User: What is the target, and where does the binder sit on it?

Reply: It is a ribosomal L7/L12-like protein from Ornithinimicrobium, possibly just one domain. The binder, a nanobody, sits on a mostly helical surface that mixes hydrophobic and charged side chains.

User: Here are the sequences, each numbered sequentially, with no antibody numbering scheme.

Target: MGLFGNDDQIRSLTRQVTDLKAQVQRLTAVVELLAREQGVSTAALAAVAPAEEPWVDEARRMKAETGPIAAIKLVRERTGMGLREAKEAVDRL

Starting nanobody: QVQLVESGGGLVQAGGSLRLSCTASGRTSSIDAMAWFRQAPGKERDRVSAILLGFGLIWYHDSVKGRFTISRDNAKNTVYLQMNSLKPEDTAVYYCAADRFSKTSSVGTYDYWGQGTQVTVSS

Backbone model:
Amino acid sequence: MGLFGNDDQIRSLTRQVTDLKAQVQRLTAVVELLAREQGVSTAALAAVAPAEEPWVDEARRMKAETGPIAAIKLVRERTGMGLREAKEAVDRL
Amino acid sequence: QVQLVESGGGLVQAGGSLRLSCTASGRTSSIDAMAWFRQAPGKERDRVSAILLGFGLIWYHDSVKGRFTISRDNAKNTVYLQMNSLKPEDTAVYYCAADRFSKTSSVGTYDYWGQGTQVTVSS
Repeated sequence: MGLFGNDDQIRSLTRQVTDLKAQVQRLTAVVELLAREQGVSTAALAAVAPAEEPWVDEARRMKAETGPIAAIKLVRERTGMGLREAKEAVDRL
Repeated sequence: QVQLVESGGGLVQAGGSLRLSCTASGRTSSIDAMAWFRQAPGKERDRVSAILLGFGLIWYHDSVKGRFTISRDNAKNTVYLQMNSLKPEDTAVYYCAADRFSKTSSVGTYDYWGQGTQVTVSS
């Protein structure tokens, strides 16, 4: 019976996600402050920082080279999202 | 475990038709996708067609598009490949494959394979 404790795991993971989001926001603010101090434009920052998650370019290539079904499997493996969500993501590529 | 059994192969003249069947047995409820592959002598195994079972999303290799049709019969746990306007270039062993989209599966591979059925298209 592995069903007990799932709600506690969900709450713990939700807290961890919230904490990570706050850390990302703080680091983003520091990067923006440093960029202003150095005179670095928003365009220059975008050029060195990836605009998309790493899996997006990989999935786009897989869709074109092997097909949408292979790309859906890739997205699920890289992100852990459900089958419907992965299909919707690949549809928009 | 899942077992796949292909049938329907044979010898046919160019311009003819064949229908391949692939029947899945065992723990089939966890299969997300099924596909047809083929391998001609001395060549690598090539993708022919695939279907994502939950959504009915279908893919065909360009070399067979318009000539081949993949379909399924859920009641029989069977996937078909209708092959029309056959050419000598279609001569190969055709394999049925099935995949669970699990975290432990390699991308681009299928978990289960049939033993294959020979298709020979004569001029």

How should I read your answers?

Reply: Every structure and binding outcome here is a computer prediction, not a measurement. All swaps are in the nanobody, and each mutant is compared with the baseline, the best design so far.

User: Could you help me understand how serine in place of Asp32, glycine in place of Phe55 and isoleucine in place of Leu57 affect recognition?

Reply: Predicted recognition suffers. In the baseline, Asp32 only grazes the target, but Phe55 rests against its Leu83, Arg84 and Lys87, and Leu57 against its Pro68 and Ile69. The mutant has no reliable pose, perhaps because glycine removes that aromatic cover.

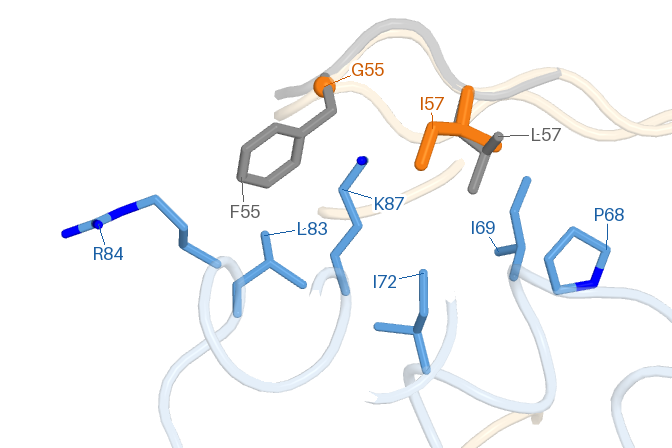
Isoleucine 57 and glycine 55 overlaid on the baseline pose near Pro68, Ile69 and Leu83, with old side chains gray, new ones orange and target residues blue. Throughout, dashed lines are the polar contacts of just the one model drawn; the text counts only contacts that most of the models share.

User: Good or bad for binding: isoleucine in place of Leu57, phenylalanine in place of Trp59, asparagine in place of Ser106 and glutamate in place of Val107?

Reply: Bad, by prediction. Trp59 covers the target's Thr66, Gly67 and Pro68, Ser106 makes a backbone hydrogen bond to its Lys73, and Val107 touches its Leu74. The new contacts are uncertain, but a charge would plausibly suit that leucine poorly.

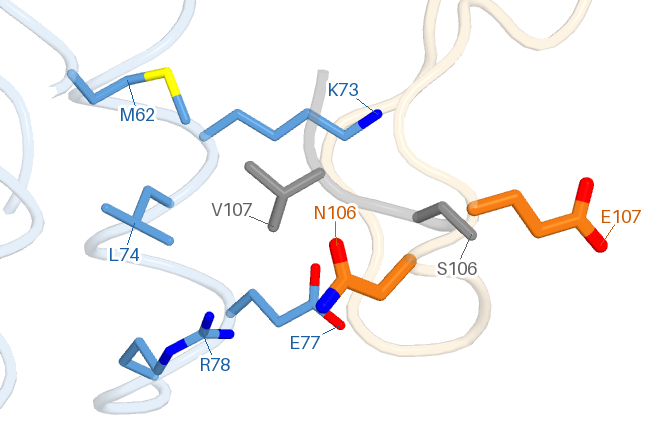
Glutamate 107 and asparagine 106 on the baseline pose, near the target's Lys73 and Leu74.

User: Which direction does affinity move with proline in place of both Leu57 and Val107, and arginine in place of Thr109?

Reply: Downward in the model, with no dependable pose. Prolines may distort both loops, and arginine could bring positive charge near the target's Lys73, where Thr109 makes a backbone hydrogen bond.

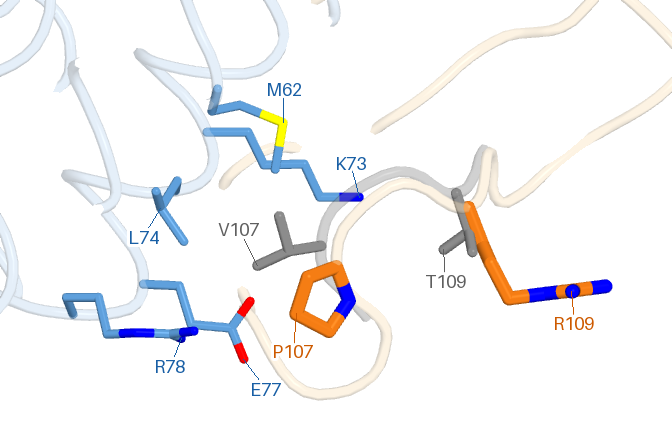
Proline 107 and arginine 109 on the baseline pose, near the target's Lys73 and Leu74.

User: How does recognition respond to asparagine in place of Ala50, isoleucine in place of Leu52, histidine in place of Phe55 and valine in place of Phe101?

Reply: It is predicted to suffer. Ala50 brushes the target's Ile69, Leu52 leans on it, and Phe101 lies against the target's Lys73, Arg76 and Leu83. Placement becomes uncertain, possibly because both phenylalanines give way to smaller groups.

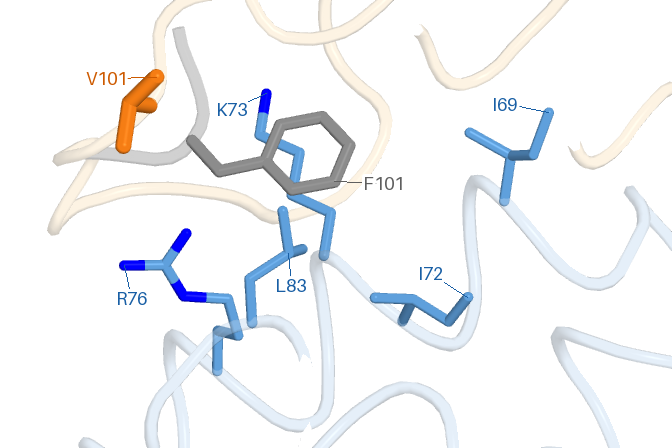
Valine 101 on the baseline pose, near the target's Lys73, Arg76 and Leu83.

User: Good or bad: aspartate in place of both Ile51 and Thr109, with tryptophan in place of Phe55?

Reply: Bad, the model says, and it finds no convincing pose. Ile51 hardly reaches the target, so a charge there might instead disturb the nanobody's own packing. Tryptophan may also fit Phe55's spot poorly.

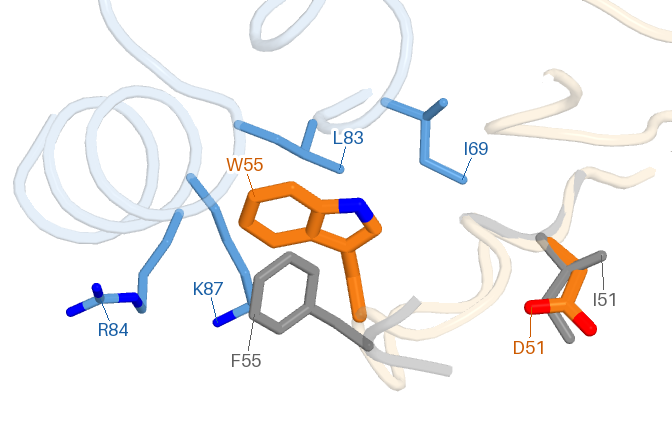
Tryptophan 55 and aspartate 51 on the baseline pose, with the target's Ile69, Leu83, Arg84 and Lys87.

User: Where does affinity go with isoleucine in place of Phe55 and tyrosine in place of Trp59?

Reply: Predicted affinity goes down, and the pose is unresolved. Both swaps shrink an aromatic contact, suggesting that shape matters as well as hydrophobicity, though either could be responsible.

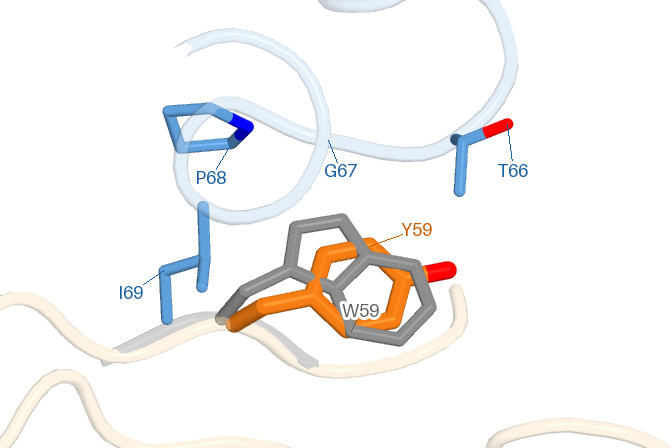
Tyrosine 59 on the baseline pose, beside the target's Thr66, Gly67 and Pro68.

User: What happens to recognition with glutamate in place of Asp32 and threonine in place of Trp59?

Reply: It weakens in the prediction, leaving no trustworthy pose. Asp32 is peripheral, so the likelier cause is that threonine cannot cover the target's Gly67 turn as a broad indole ring does.

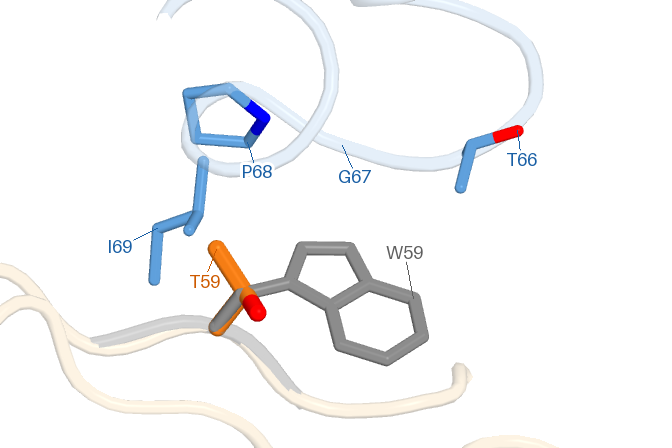
Threonine 59 on the baseline pose, beside the target's Thr66, Gly67 and Pro68.

User: Good or bad: leucine in place of Phe101, proline in place of both Lys103 and Ser106, and glycine in place of Ser105?

Reply: Bad, as modelled, with no firm placement. Lys103 and Ser105 only skim the target's Glu77, but Phe101's ring is lost, and prolines and glycine could reshape CDR3, the loop that meets the target's Lys73.

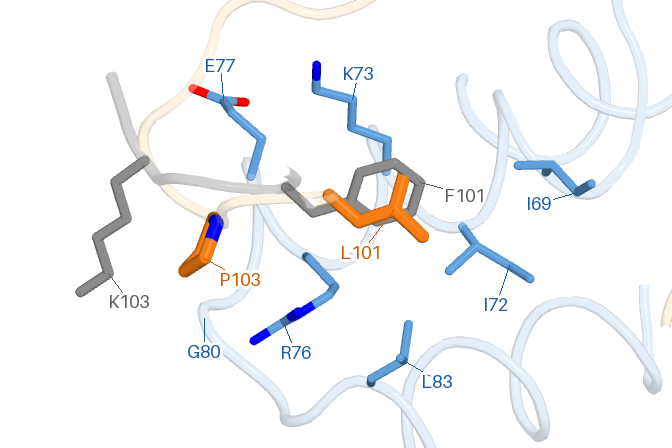
Leucine 101 and proline 103, with the target's Lys73, Arg76, Glu77 and Leu83.

User: Which way does affinity move with methionine in place of Trp59 and aspartate in place of Thr109?

Reply: Downward, by prediction. Aspartate might seem a natural partner for the target's Lys73, yet no clear pose emerges. Flexible methionine may be a poor substitute for the flat ring.

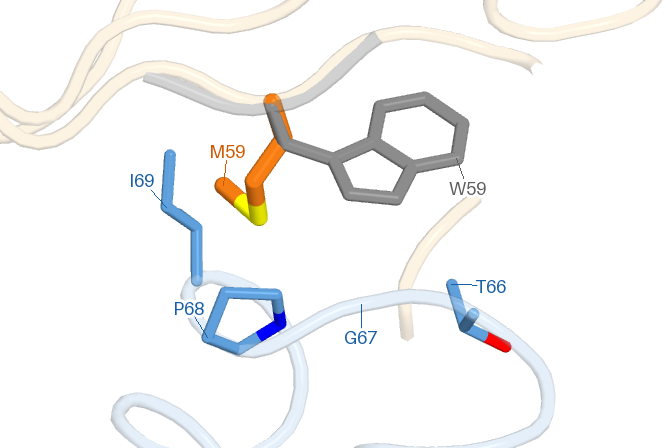
Methionine 59 on the baseline pose, beside the target's Thr66, Gly67 and Pro68.

User: Could you explain the effect on recognition of alanine in place of Leu52 and glycine in place of Ser105?

Reply: Modelled recognition suffers, and the pose is in doubt. Alanine probably leaves a gap against the target's Ile69, while glycine may loosen CDR3.

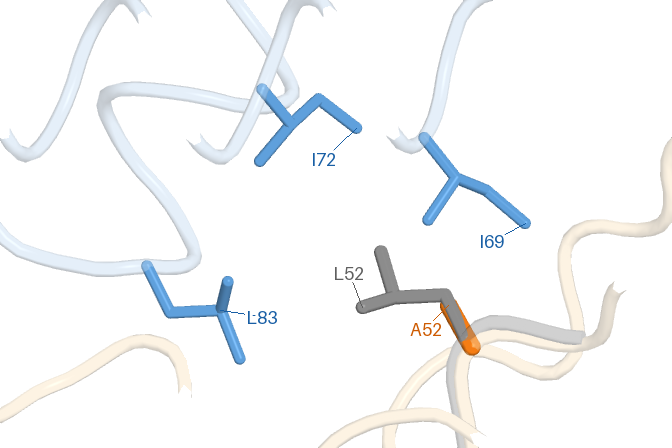
Alanine 52 on the baseline pose, near the target's Ile69, Ile72 and Leu83.

User: Good or bad: tyrosine in place of Ala50, phenylalanine in place of Ile51, valine in place of Leu52 and glutamate in place of Ser105?

Reply: Bad, according to the model, which cannot settle on a pose. The first three positions all border the target's Ile69, so added rings may crowd it while valine falls short of leucine's reach.

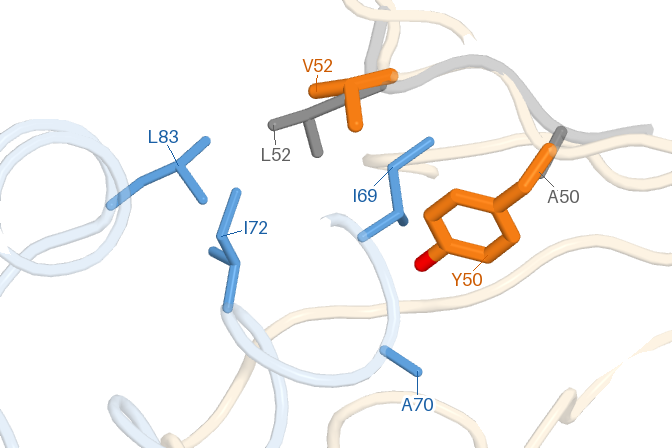
Valine 52 and tyrosine 50 on the baseline pose, near the target's Ile69 and Ala70.

User: Which direction does affinity take with tyrosine in place of Ile51, glutamate in place of Gly54 and threonine in place of Arg100?

Reply: Upward, by prediction, so this becomes the baseline. Glu54 reaches the target's Leu83, where glycine had no steady contact. Tyr51 still only brushes its Ile69, and position 100 stays clear. The nanobody's Asp99 adds packing to its salt bridge with the target's Lys73, and Ser105 gains a hydrogen bond to that lysine. The shift toward negative charge may suit this basic patch, but no swap can claim the credit alone.

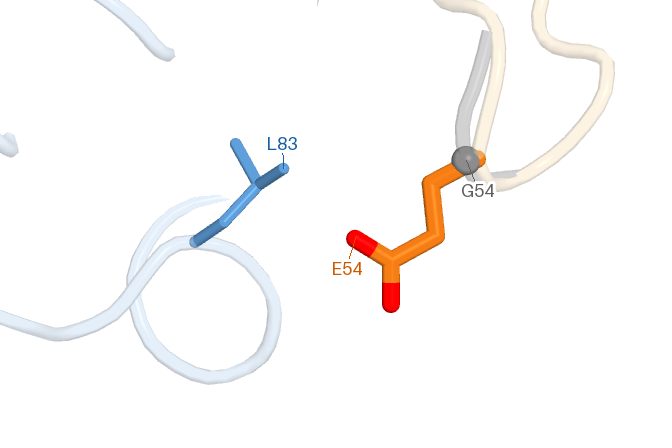
Glutamate 54 beside the target's Leu83.

User: How is recognition affected by aspartate in place of Gly56 and leucine in place of Lys103?

Reply: Predicted recognition improves, and both swaps carry forward. Lys103 only skimmed the target's Glu77 and Gly80, whereas Leu103 settles against its Arg76, plausibly because it can pack on arginine without charge repulsion. Position 56 makes no steady contact either way, and Glu54 loses its hold on Leu83.

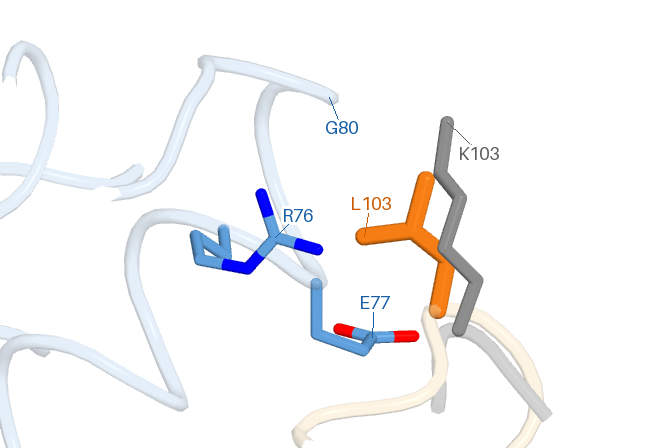
Leucine 103 with the target's Arg76, Glu77 and Gly80.

User: Good or bad: valine in place of Asp99 and glutamine in place of Thr109?

Reply: Very bad in the prediction, with no credible pose. Both original residues engage the target's Lys73. Valine cannot form Asp99's salt bridge, a likely cause, though glutamine may contribute.

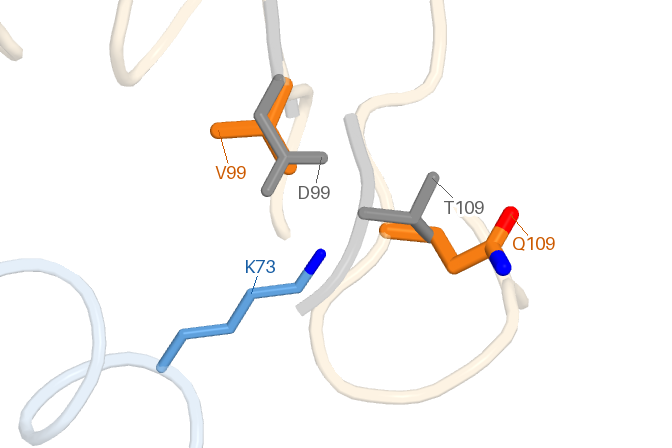
Valine 99 and glutamine 109 on the baseline pose, with the target's Lys73.

User: Where does affinity move with threonine in place of Asp32, valine in place of Ala33, glutamine in place of Ser106 and serine in place of Gly108?

Reply: Upward in the model, making this the baseline. Glancing contacts become real packing, Thr32 on the target's Leu83 and Val33 on its Ile69, probably through their branched side chains. Gln106 keeps the backbone bond to Lys73, and position 108 remains out of steady contact. The nanobody's Glu54 regains Leu83, and Phe101 adds the target's Ile72. The gain belongs to the set.

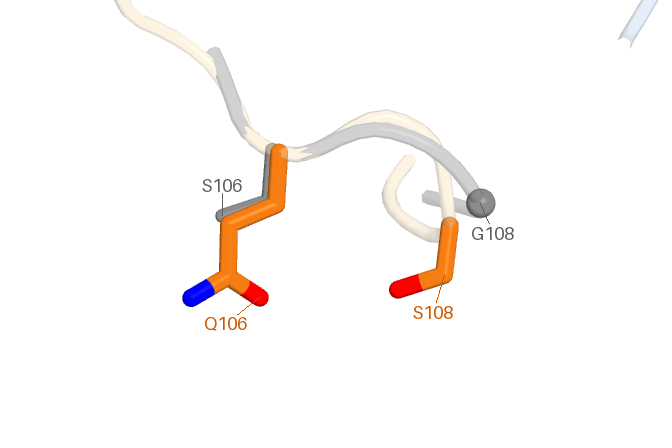
Glutamine 106 and serine 108, with no target residue close enough to be drawn.

User: What do alanine in place of both Val33 and Val107, and leucine in place of Phe101, do to recognition?

Reply: Predicted recognition suffers badly, and no stable placement is found. All three swaps trim hydrophobic side chains, probably loosening the fit on the target's Ile69, Ile72, Leu74 and Leu83.

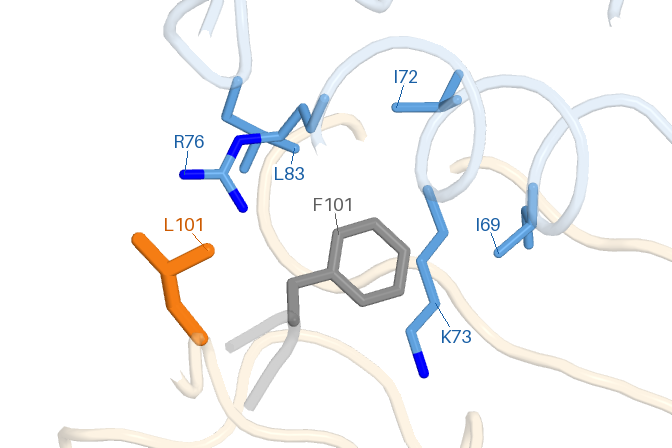
Leucine 101 on the baseline pose, near the target's Ile72, Lys73 and Leu83.

User: Good or bad: arginine in place of Val33, threonine in place of Leu52, lysine in place of Leu57 and isoleucine in place of Phe101?

Reply: Very bad, as computed, with the pose undetermined. Val33, Leu52 and Leu57 surround the target's Ile69, and polar or charged replacements probably suit it poorly. Phe101's ring goes too.

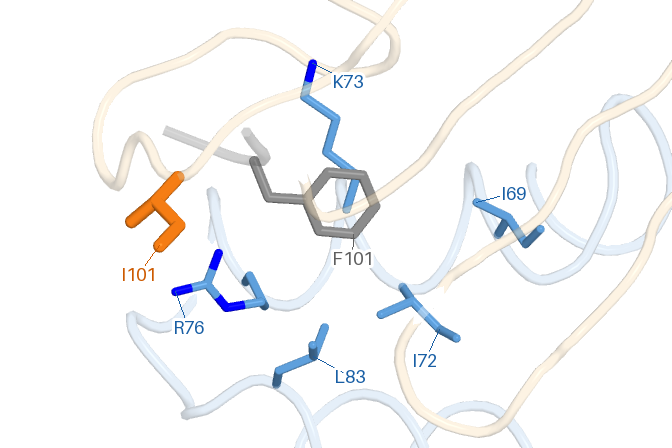
Isoleucine 101 on the baseline pose, near the target's Ile69, Ile72 and Leu83.

User: Which way does affinity go with alanine in place of Leu57, tyrosine in place of Phe101 and phenylalanine in place of Leu103?

Reply: Sharply downward in the prediction, without a reliable pose. Alanine likely uncovers the target's Pro68 and Ile69, while tyrosine's hydroxyl and the larger residue 103 may crowd the area around its Arg76.

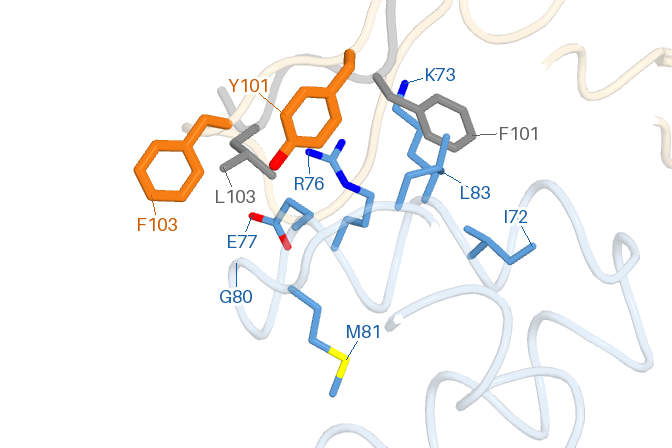
Tyrosine 101 and phenylalanine 103 on the baseline pose, near the target's Ile72, Arg76 and Leu83.

User: How does recognition fare with isoleucine in place of Leu57, glutamate in place of Asp99, tyrosine in place of Phe101 and asparagine in place of Leu103?

Reply: Far worse, the model predicts, and the pose is unclear. Three swaps are conservative, yet even glutamate's extra length could misalign the salt bridge to the target's Lys73. Asparagine may also forfeit the packing on its Arg76.

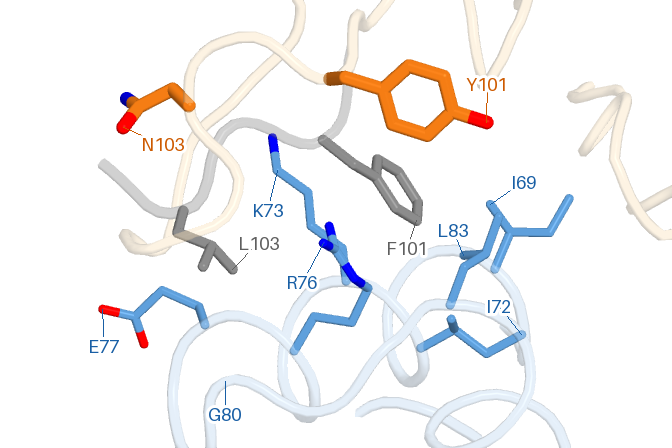
Tyrosine 101 and asparagine 103 on the baseline pose, near the target's Lys73, Arg76 and Leu83.

User: Which design is best overall?

Reply: The one carrying Thr32, Val33, Tyr51, Glu54, Asp56, Thr100, Leu103, Gln106 and Ser108. It is predicted to bind far better than the starting nanobody, though its interface is only moderately certain.

Its sequence is: QVQLVESGGGLVQAGGSLRLSCTASGRTSSITVMAWFRQAPGKERDRVSAYLLEFDLIWYHDSVKGRFTISRDNAKNTVYLQMNSLKPEDTAVYYCAADTFSLTSQVSTYDYWGQGTQVTVSS

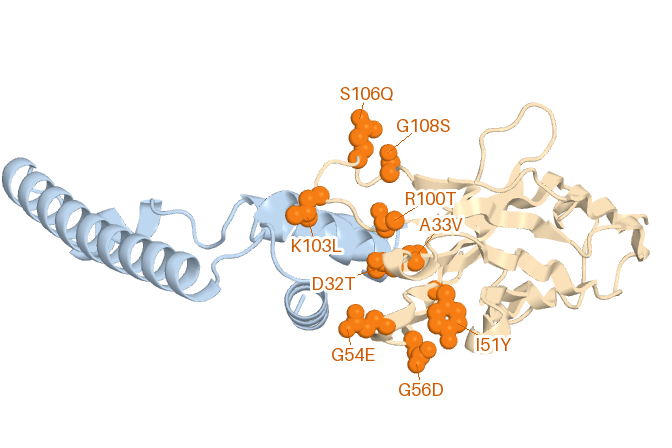
The whole final complex, with the target pale blue, the binder pale orange and side chains that differ from the start as orange spheres.

User: So what does this target want from a binder?

Reply: The predictions favor hydrophobic cover with well-matched shapes: Val33, Leu52 and Leu57 around the target's Ile69, Phe55 and Phe101 on its Leu83, Trp59 over its Thr66 and Gly67, and Val107 on its Leu74. They also favor pairing its Lys73 with Asp99 and with backbone hydrogen bonds at nanobody positions 106 and 109.

Predicted gains come with changes at the edges, such as Thr32 and Glu54 by the target's Leu83 and Leu103 by its Arg76, and with a more negative charge. Since swaps always come in groups, each preference is an inference. The predictions argue against prolines in the contact loops, charges against Ile69 or Leu74, and replacing the nanobody's Leu52, Phe55, Leu57, Trp59, Asp99 or Phe101, even with close relatives.